The binder covers a patch of strands and loops on a Velvet domain-containing protein from Botryosphaeriales, where hydrophobic side chains lie among charged ones and exposed backbone. It is a 65-residue minibinder that lays two helices across this surface. All structures and binding effects described here are computed, not measured.

Target: MRTLNSRVREQSIQNSVGRAGSYNTSGYVMDVIAQPPGTARLGQPMRATVTVRLRRSRAAPDSDLEDGRLLAVATLVTRGADGASIPVGPDALTGPRLFDSIHPVEDEAEDVVGYASFPDLAIRQEGMYMIRIALIRVTGGQGETTQIVDTGAIIVRRN

Starting binder: MTQREFDIFILERAEDNLPYLKREYRKAEREAKGPDDPEDIRTFKNLTYRIGSTTDIIEDLRRGL

Each round mutates the working design, the best binder so far, and is compared with it. Mutated residues belong to the binder, and the partners they touch belong to the target.

## Round 1: Position 6

Q: Phe6, in the first helix, rests against Ile136, Gly143 and Glu144. What does F6Q do?

A: Predicted binding is about the same, so Phe6 stays. Glutamine hydrogen-bonds to Thr145 and the Gly143 backbone, perhaps compensating for the lost packing.

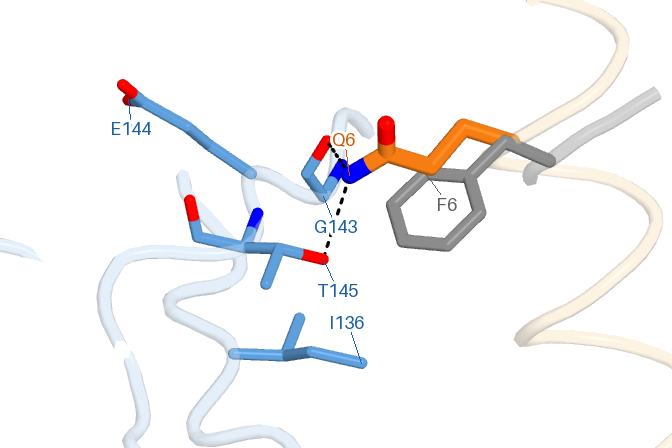
F6Q (old side chain gray, new orange) beside target Ile136, Gly143, Glu144 and Thr145 (blue). The close-ups each come from a single predicted structure, whose polar contacts are dashed; the text follows the consensus of the predictions, so the two can differ.

## Round 2: Position 60

Q: Asp60, in the second helix, hydrogen-bonds to the Gly141 backbone. How does D60G fare?

A: The modelled interface deteriorates sharply, and no reliable pose emerges. Glycine removes the bonding side chain and may also loosen the helix.

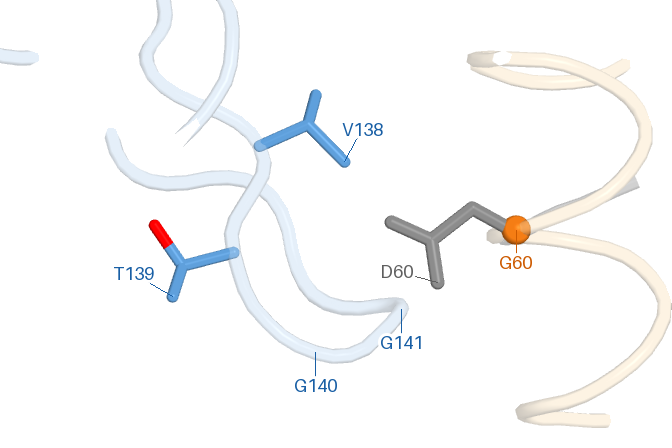
D60G, laid onto the earlier pose, near target Val138 through Gly141.

## Round 3: Position 60

Q: What if D60E lengthens that same Gly141 partner?

A: This variant is predicted to bind better and becomes the working design. Glu60 bonds to the Gly140 and Gly141 backbone, touches Val138 and forms a salt bridge with Arg69. The extra methylene probably supplies the necessary reach.

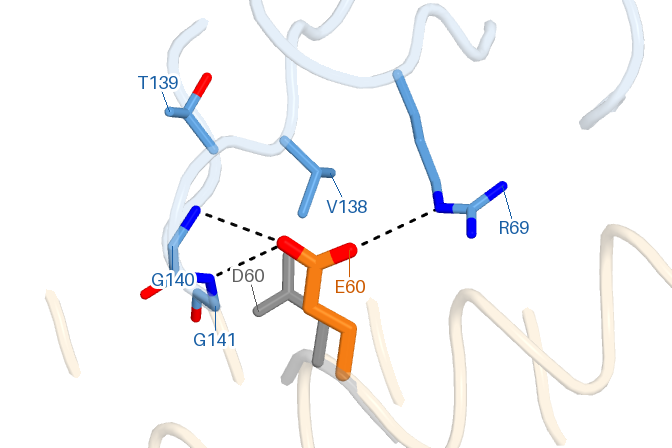
D60E with target Arg69 and Val138 through Gly141.

## Round 4: Positions 6 and 64

Q: Phe6 touches Ile136, Gly143 and Glu144, while Gly64 grazes Gly141. What follows from F6W with G64F?

A: The pair is expected to reduce affinity and is dropped. Trp6 reaches Val73 and Thr75, and Phe64 covers Gly140 and Gly141, but binder Ile10 loses Leu71 and Ile136. The added bulk may displace existing packing.

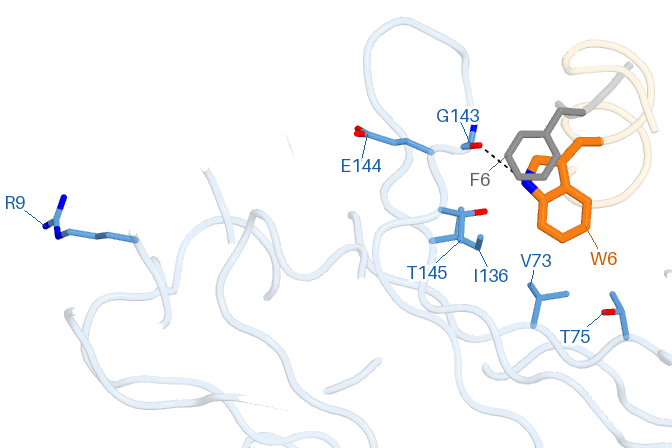
F6W near target Val73, Thr75, Ile136 and Gly143.

## Round 5: Positions 7 and 10

Q: Asp7 touches Gln142 and bonds to the Gly143 backbone; Ile10 lies against Leu71 and Ile136. What do D7E and I10V do together?

A: Predicted binding is far worse, with no dependable pose. Valine might underfill the hydrophobic patch, or glutamate overshoot its partner; the effects cannot be separated.

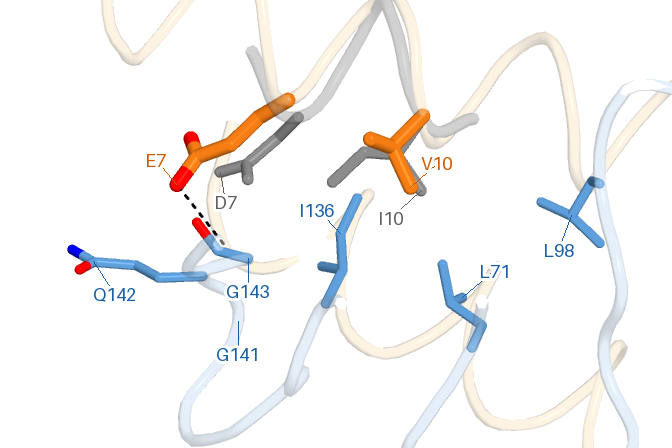
I10V and D7E near target Leu71, Ile136, Gln142 and Gly143.

## Round 6: Positions 3 and 17

Q: Gln3 contacts Gln142 and Gly143, and Asn17 touches Leu98 and bonds to its backbone. How do Q3A and N17W fare?

A: The modelled interface deteriorates greatly. The binder shifts, putting Ala3 by Arg19 and Trp17 against Arg97 and Phe99. Lost backbone bonds or tryptophan's size could be responsible.

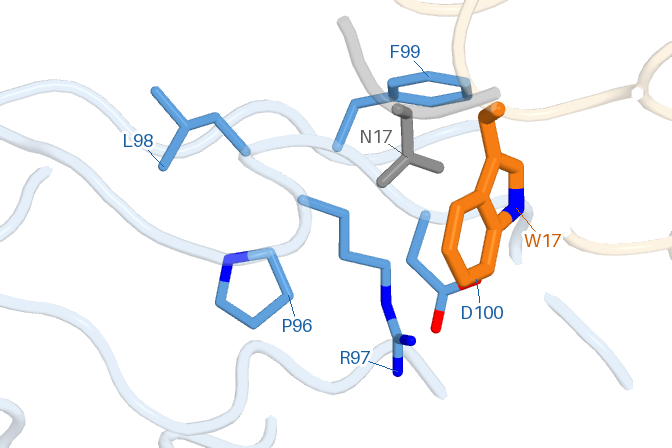
N17W beside target Pro96 through Asp100.

## Round 7: Positions 7 and 10

Q: Asp7 still meets Gln142 and Gly143, and Ile10 meets Leu71 and Ile136. What about D7N with I10L?

A: Together they are expected to enhance affinity, and both join the working design. Asn7 keeps the Gly143 bond and adds one to Gln142, while Leu10 retains Ile136. An amide can both donate and accept hydrogen bonds, and leucine favors helices, but neither mutation can be credited alone.

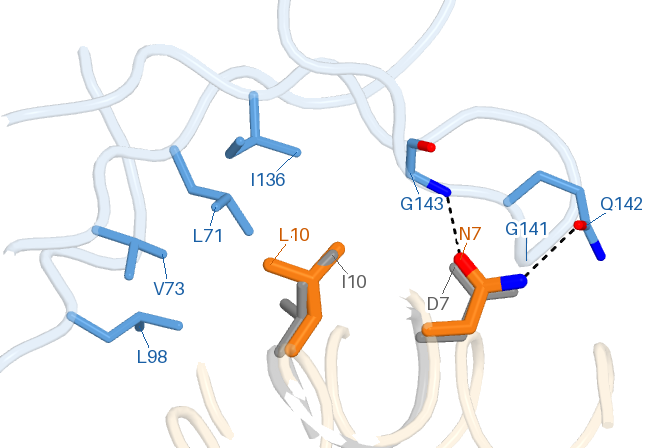
I10L and D7N near target Leu71, Ile136, Gln142 and Gly143.

## Round 8: Position 14

Q: Ala14 only brushes Leu98. What does A14R do?

A: The variant is predicted to bind much worse. Arg14 meets Leu71 and Phe99, the pose moves, and binder Asn7 loses its Gln142 bond. A long, charged side chain probably suits this hydrophobic spot poorly.

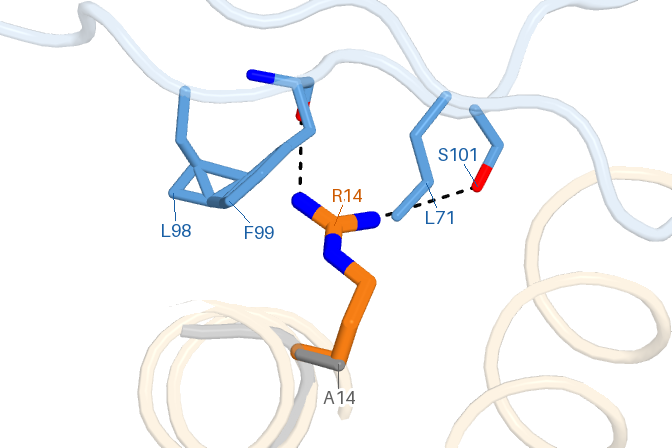
A14R near target Leu71, Leu98 and Phe99, with the old binder laid onto the new pose.

## Round 9: Position 48

Q: Thr48, in the second helix, has no lasting target contact. Does T48D matter?

A: Expected affinity is essentially unchanged, and Thr48 stays. Aspartate finds no steady partner either, which likely explains the tolerance.

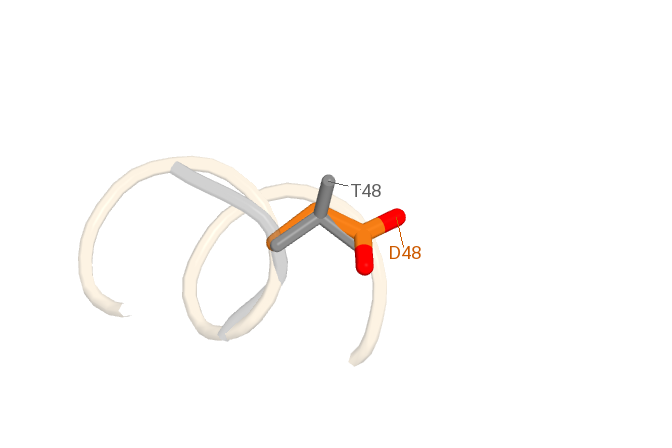
T48D, with no target residue close enough to draw.

## Round 10: Position 10

Q: Leu10 sits against Ile136. What happens with L10M?

A: Predicted binding becomes far worse. Met10 still touches Ile136, but binder Asn7 exchanges its Gln142 and Gly143 bonds for one to Gly141. Side-chain shape here may help position the helix.

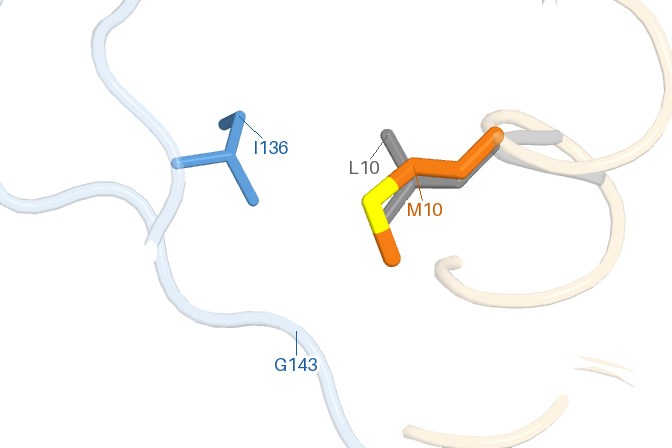
L10M near target Ile136 and Gly143, with the old binder laid onto the new pose.

## Round 11: Position 16

Q: Asp16 forms a salt bridge with Arg97. What comes of D16N?

A: The modelled interface improves, and the working design takes Asn16. Although it has no steady partner, the pose shifts: binder Arg13 leaves the like-charged Arg97, bonds to the Ala74 and Leu98 backbone, and touches Phe99. That rearrangement apparently outweighs the salt bridge.

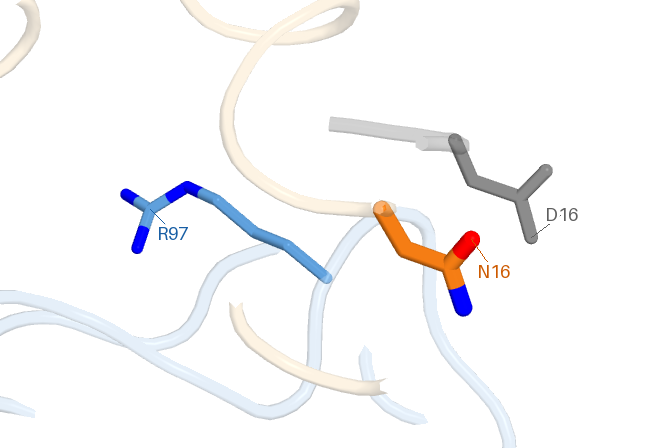
D16N beside target Arg97.

## Round 12: Position 46

Q: Asn46 lightly touches His103 and Pro104. How does N46F fare?

A: It is predicted to bind worse, so Asn46 stays. Phenylalanine lies against His103 and Val105, and these contacts do not explain the decline.

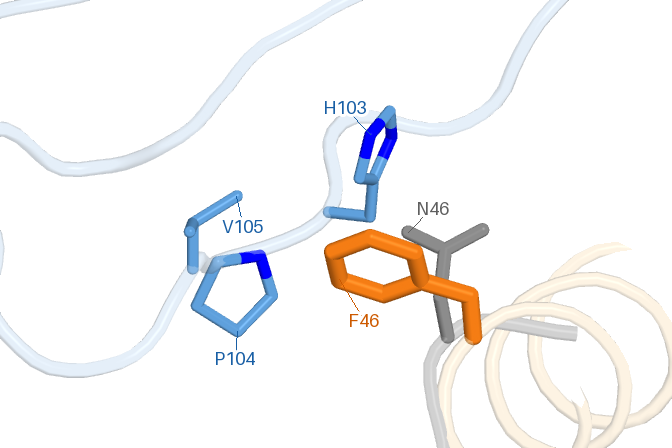
N46F near target His103, Pro104 and Val105.

## Round 13: Position 3

Q: Gln3 bonds to the Gly143 backbone. What does Q3L change?

A: The modelled interface holds about level, and Gln3 is kept. Leucine touches Gln142 while binder Asn7 gains a Gly141 backbone bond, possibly offsetting the loss.

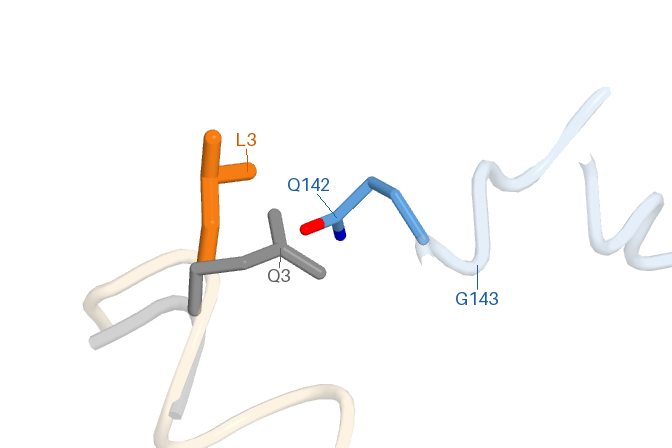
Q3L beside target Gln142 and Gly143.

## Round 14: Positions 56 and 57

Q: Asp56 pairs with Arg69, and Ile57 nestles against Arg69, Leu71 and Phe99. What do D56E and I57Y do?

A: They are expected to reduce affinity greatly. Glu56 keeps the salt bridge and Tyr57 bonds to the Leu70 backbone, but binder Glu60 loses Arg69 and binder Arg13 loses its Leu98 bond. Either larger residue could be crowding the site.

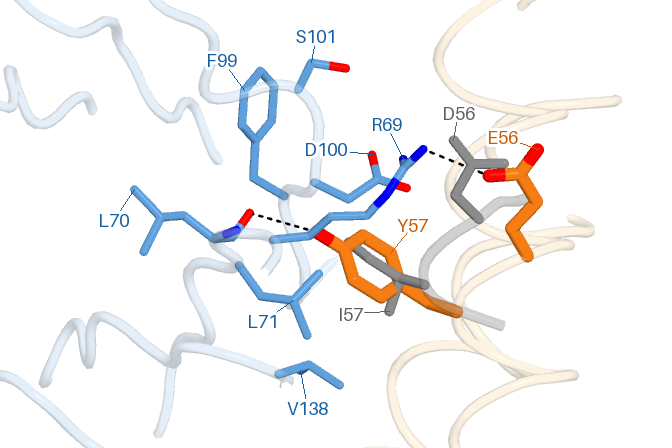
I57Y and D56E near target Arg69, Leu70, Leu71 and Phe99.

## Round 15: Positions 14 and 46

Q: Ala14 now contacts Phe99, and Asn46 skims His103 and Pro104. What follows from A14D with N46M?

A: The modelled interface deteriorates severely. Asp14 meets Phe99 and Met46 meets His103, while binder Leu10 loses Ile136 and binder Arg13 loses its backbone bonds. Charge at position 14 is again a suspect, though methionine may contribute.

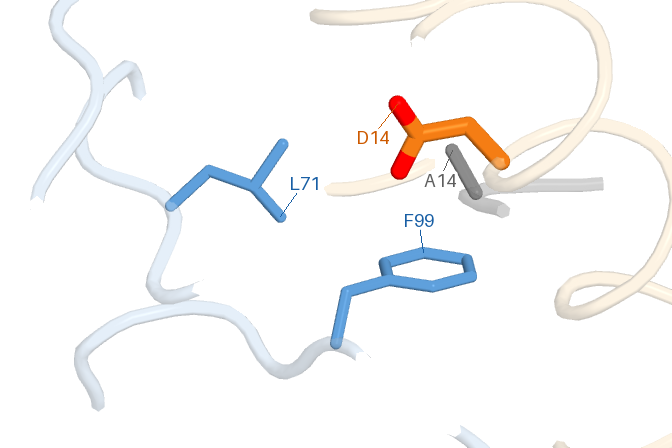
A14D near target Leu71 and Phe99.

## Round 16: Positions 6 and 20

Q: Phe6 covers Ile136 and Gly143; Tyr20 lies along Pro96 and Arg97. How do F6W and Y20F fare?

A: The pair is predicted to bind worse. Phe20 keeps its partners and Trp6 bonds to the Gly143 backbone, but binder Arg13 loses its Ala74 and Leu98 bonds. Tryptophan may be too bulky, although it is never tested alone.

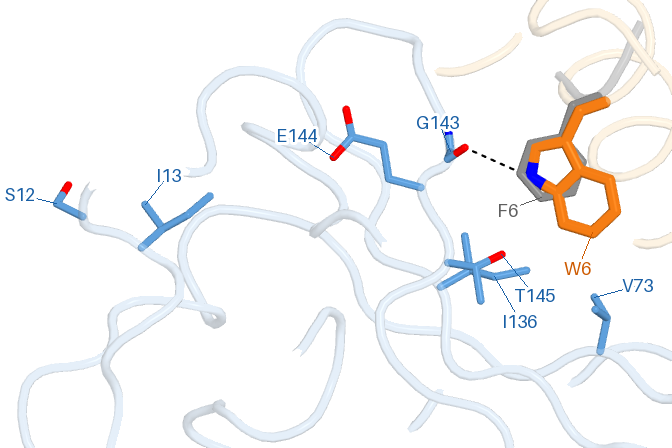
F6W near target Val73, Ile136 and Gly143.

## Round 17: Position 50

Q: Arg50 forms a salt bridge with Asp100, touches His103 and sits near the like-charged Arg97. What does R50M do?

A: It is expected to reduce affinity, so Arg50 stays. Methionine keeps only His103, suggesting that the salt bridge is worth more than the repulsion costs.

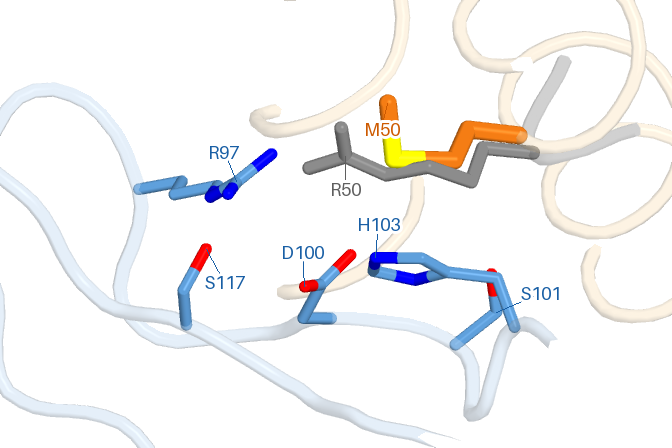
R50M near target Arg97, Asp100 and His103.

## What the target wants

The best design carries D7N, I10L, D16N and D60E. It is predicted to bind far better than the starting binder, with a confidently modelled interface.

Final binder: MTQREFNIFLLERAENNLPYLKREYRKAEREAKGPDDPEDIRTFKNLTYRIGSTTDIIEELRRGL

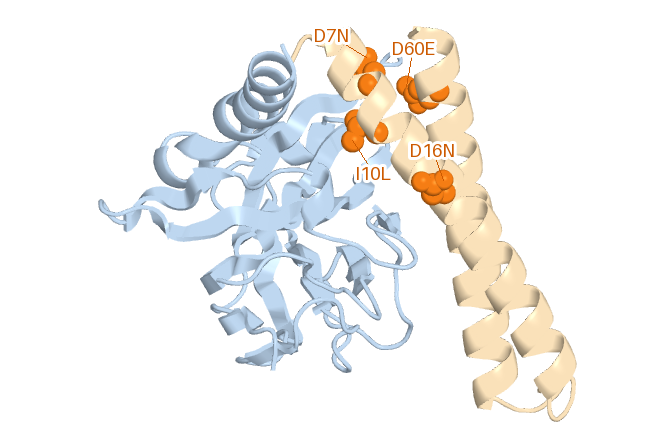
The final complex, with the target pale blue, the binder pale orange and changed side chains as orange spheres.

On the binder's first helix, the predictions favor Asn7 bonding to target Gly143, together with Leu10 against target Ile136. They also favor a small Ala14 against target Phe99 and a neutral Asn16, with which binder Arg13 reaches the target backbone at Ala74 and Leu98.

On the second helix, they favor Glu60, long enough to reach both target Arg69 and the Gly140–Gly141 loop, and a positive Arg50 opposite target Asp100. Binder Asp56 also pairs with Arg69, while hydrophobic Ile57 and Leu61 cover target Leu71 and Val138, respectively.

The predictions argue against glycine at binder position 60, methionine at 10 or 50, phenylalanine at 46 and charge at 14. Greater bulk at 6, 17 and 57 is suspect, but only from paired mutations. Throughout, a new contact needs weighing against those it disturbs elsewhere.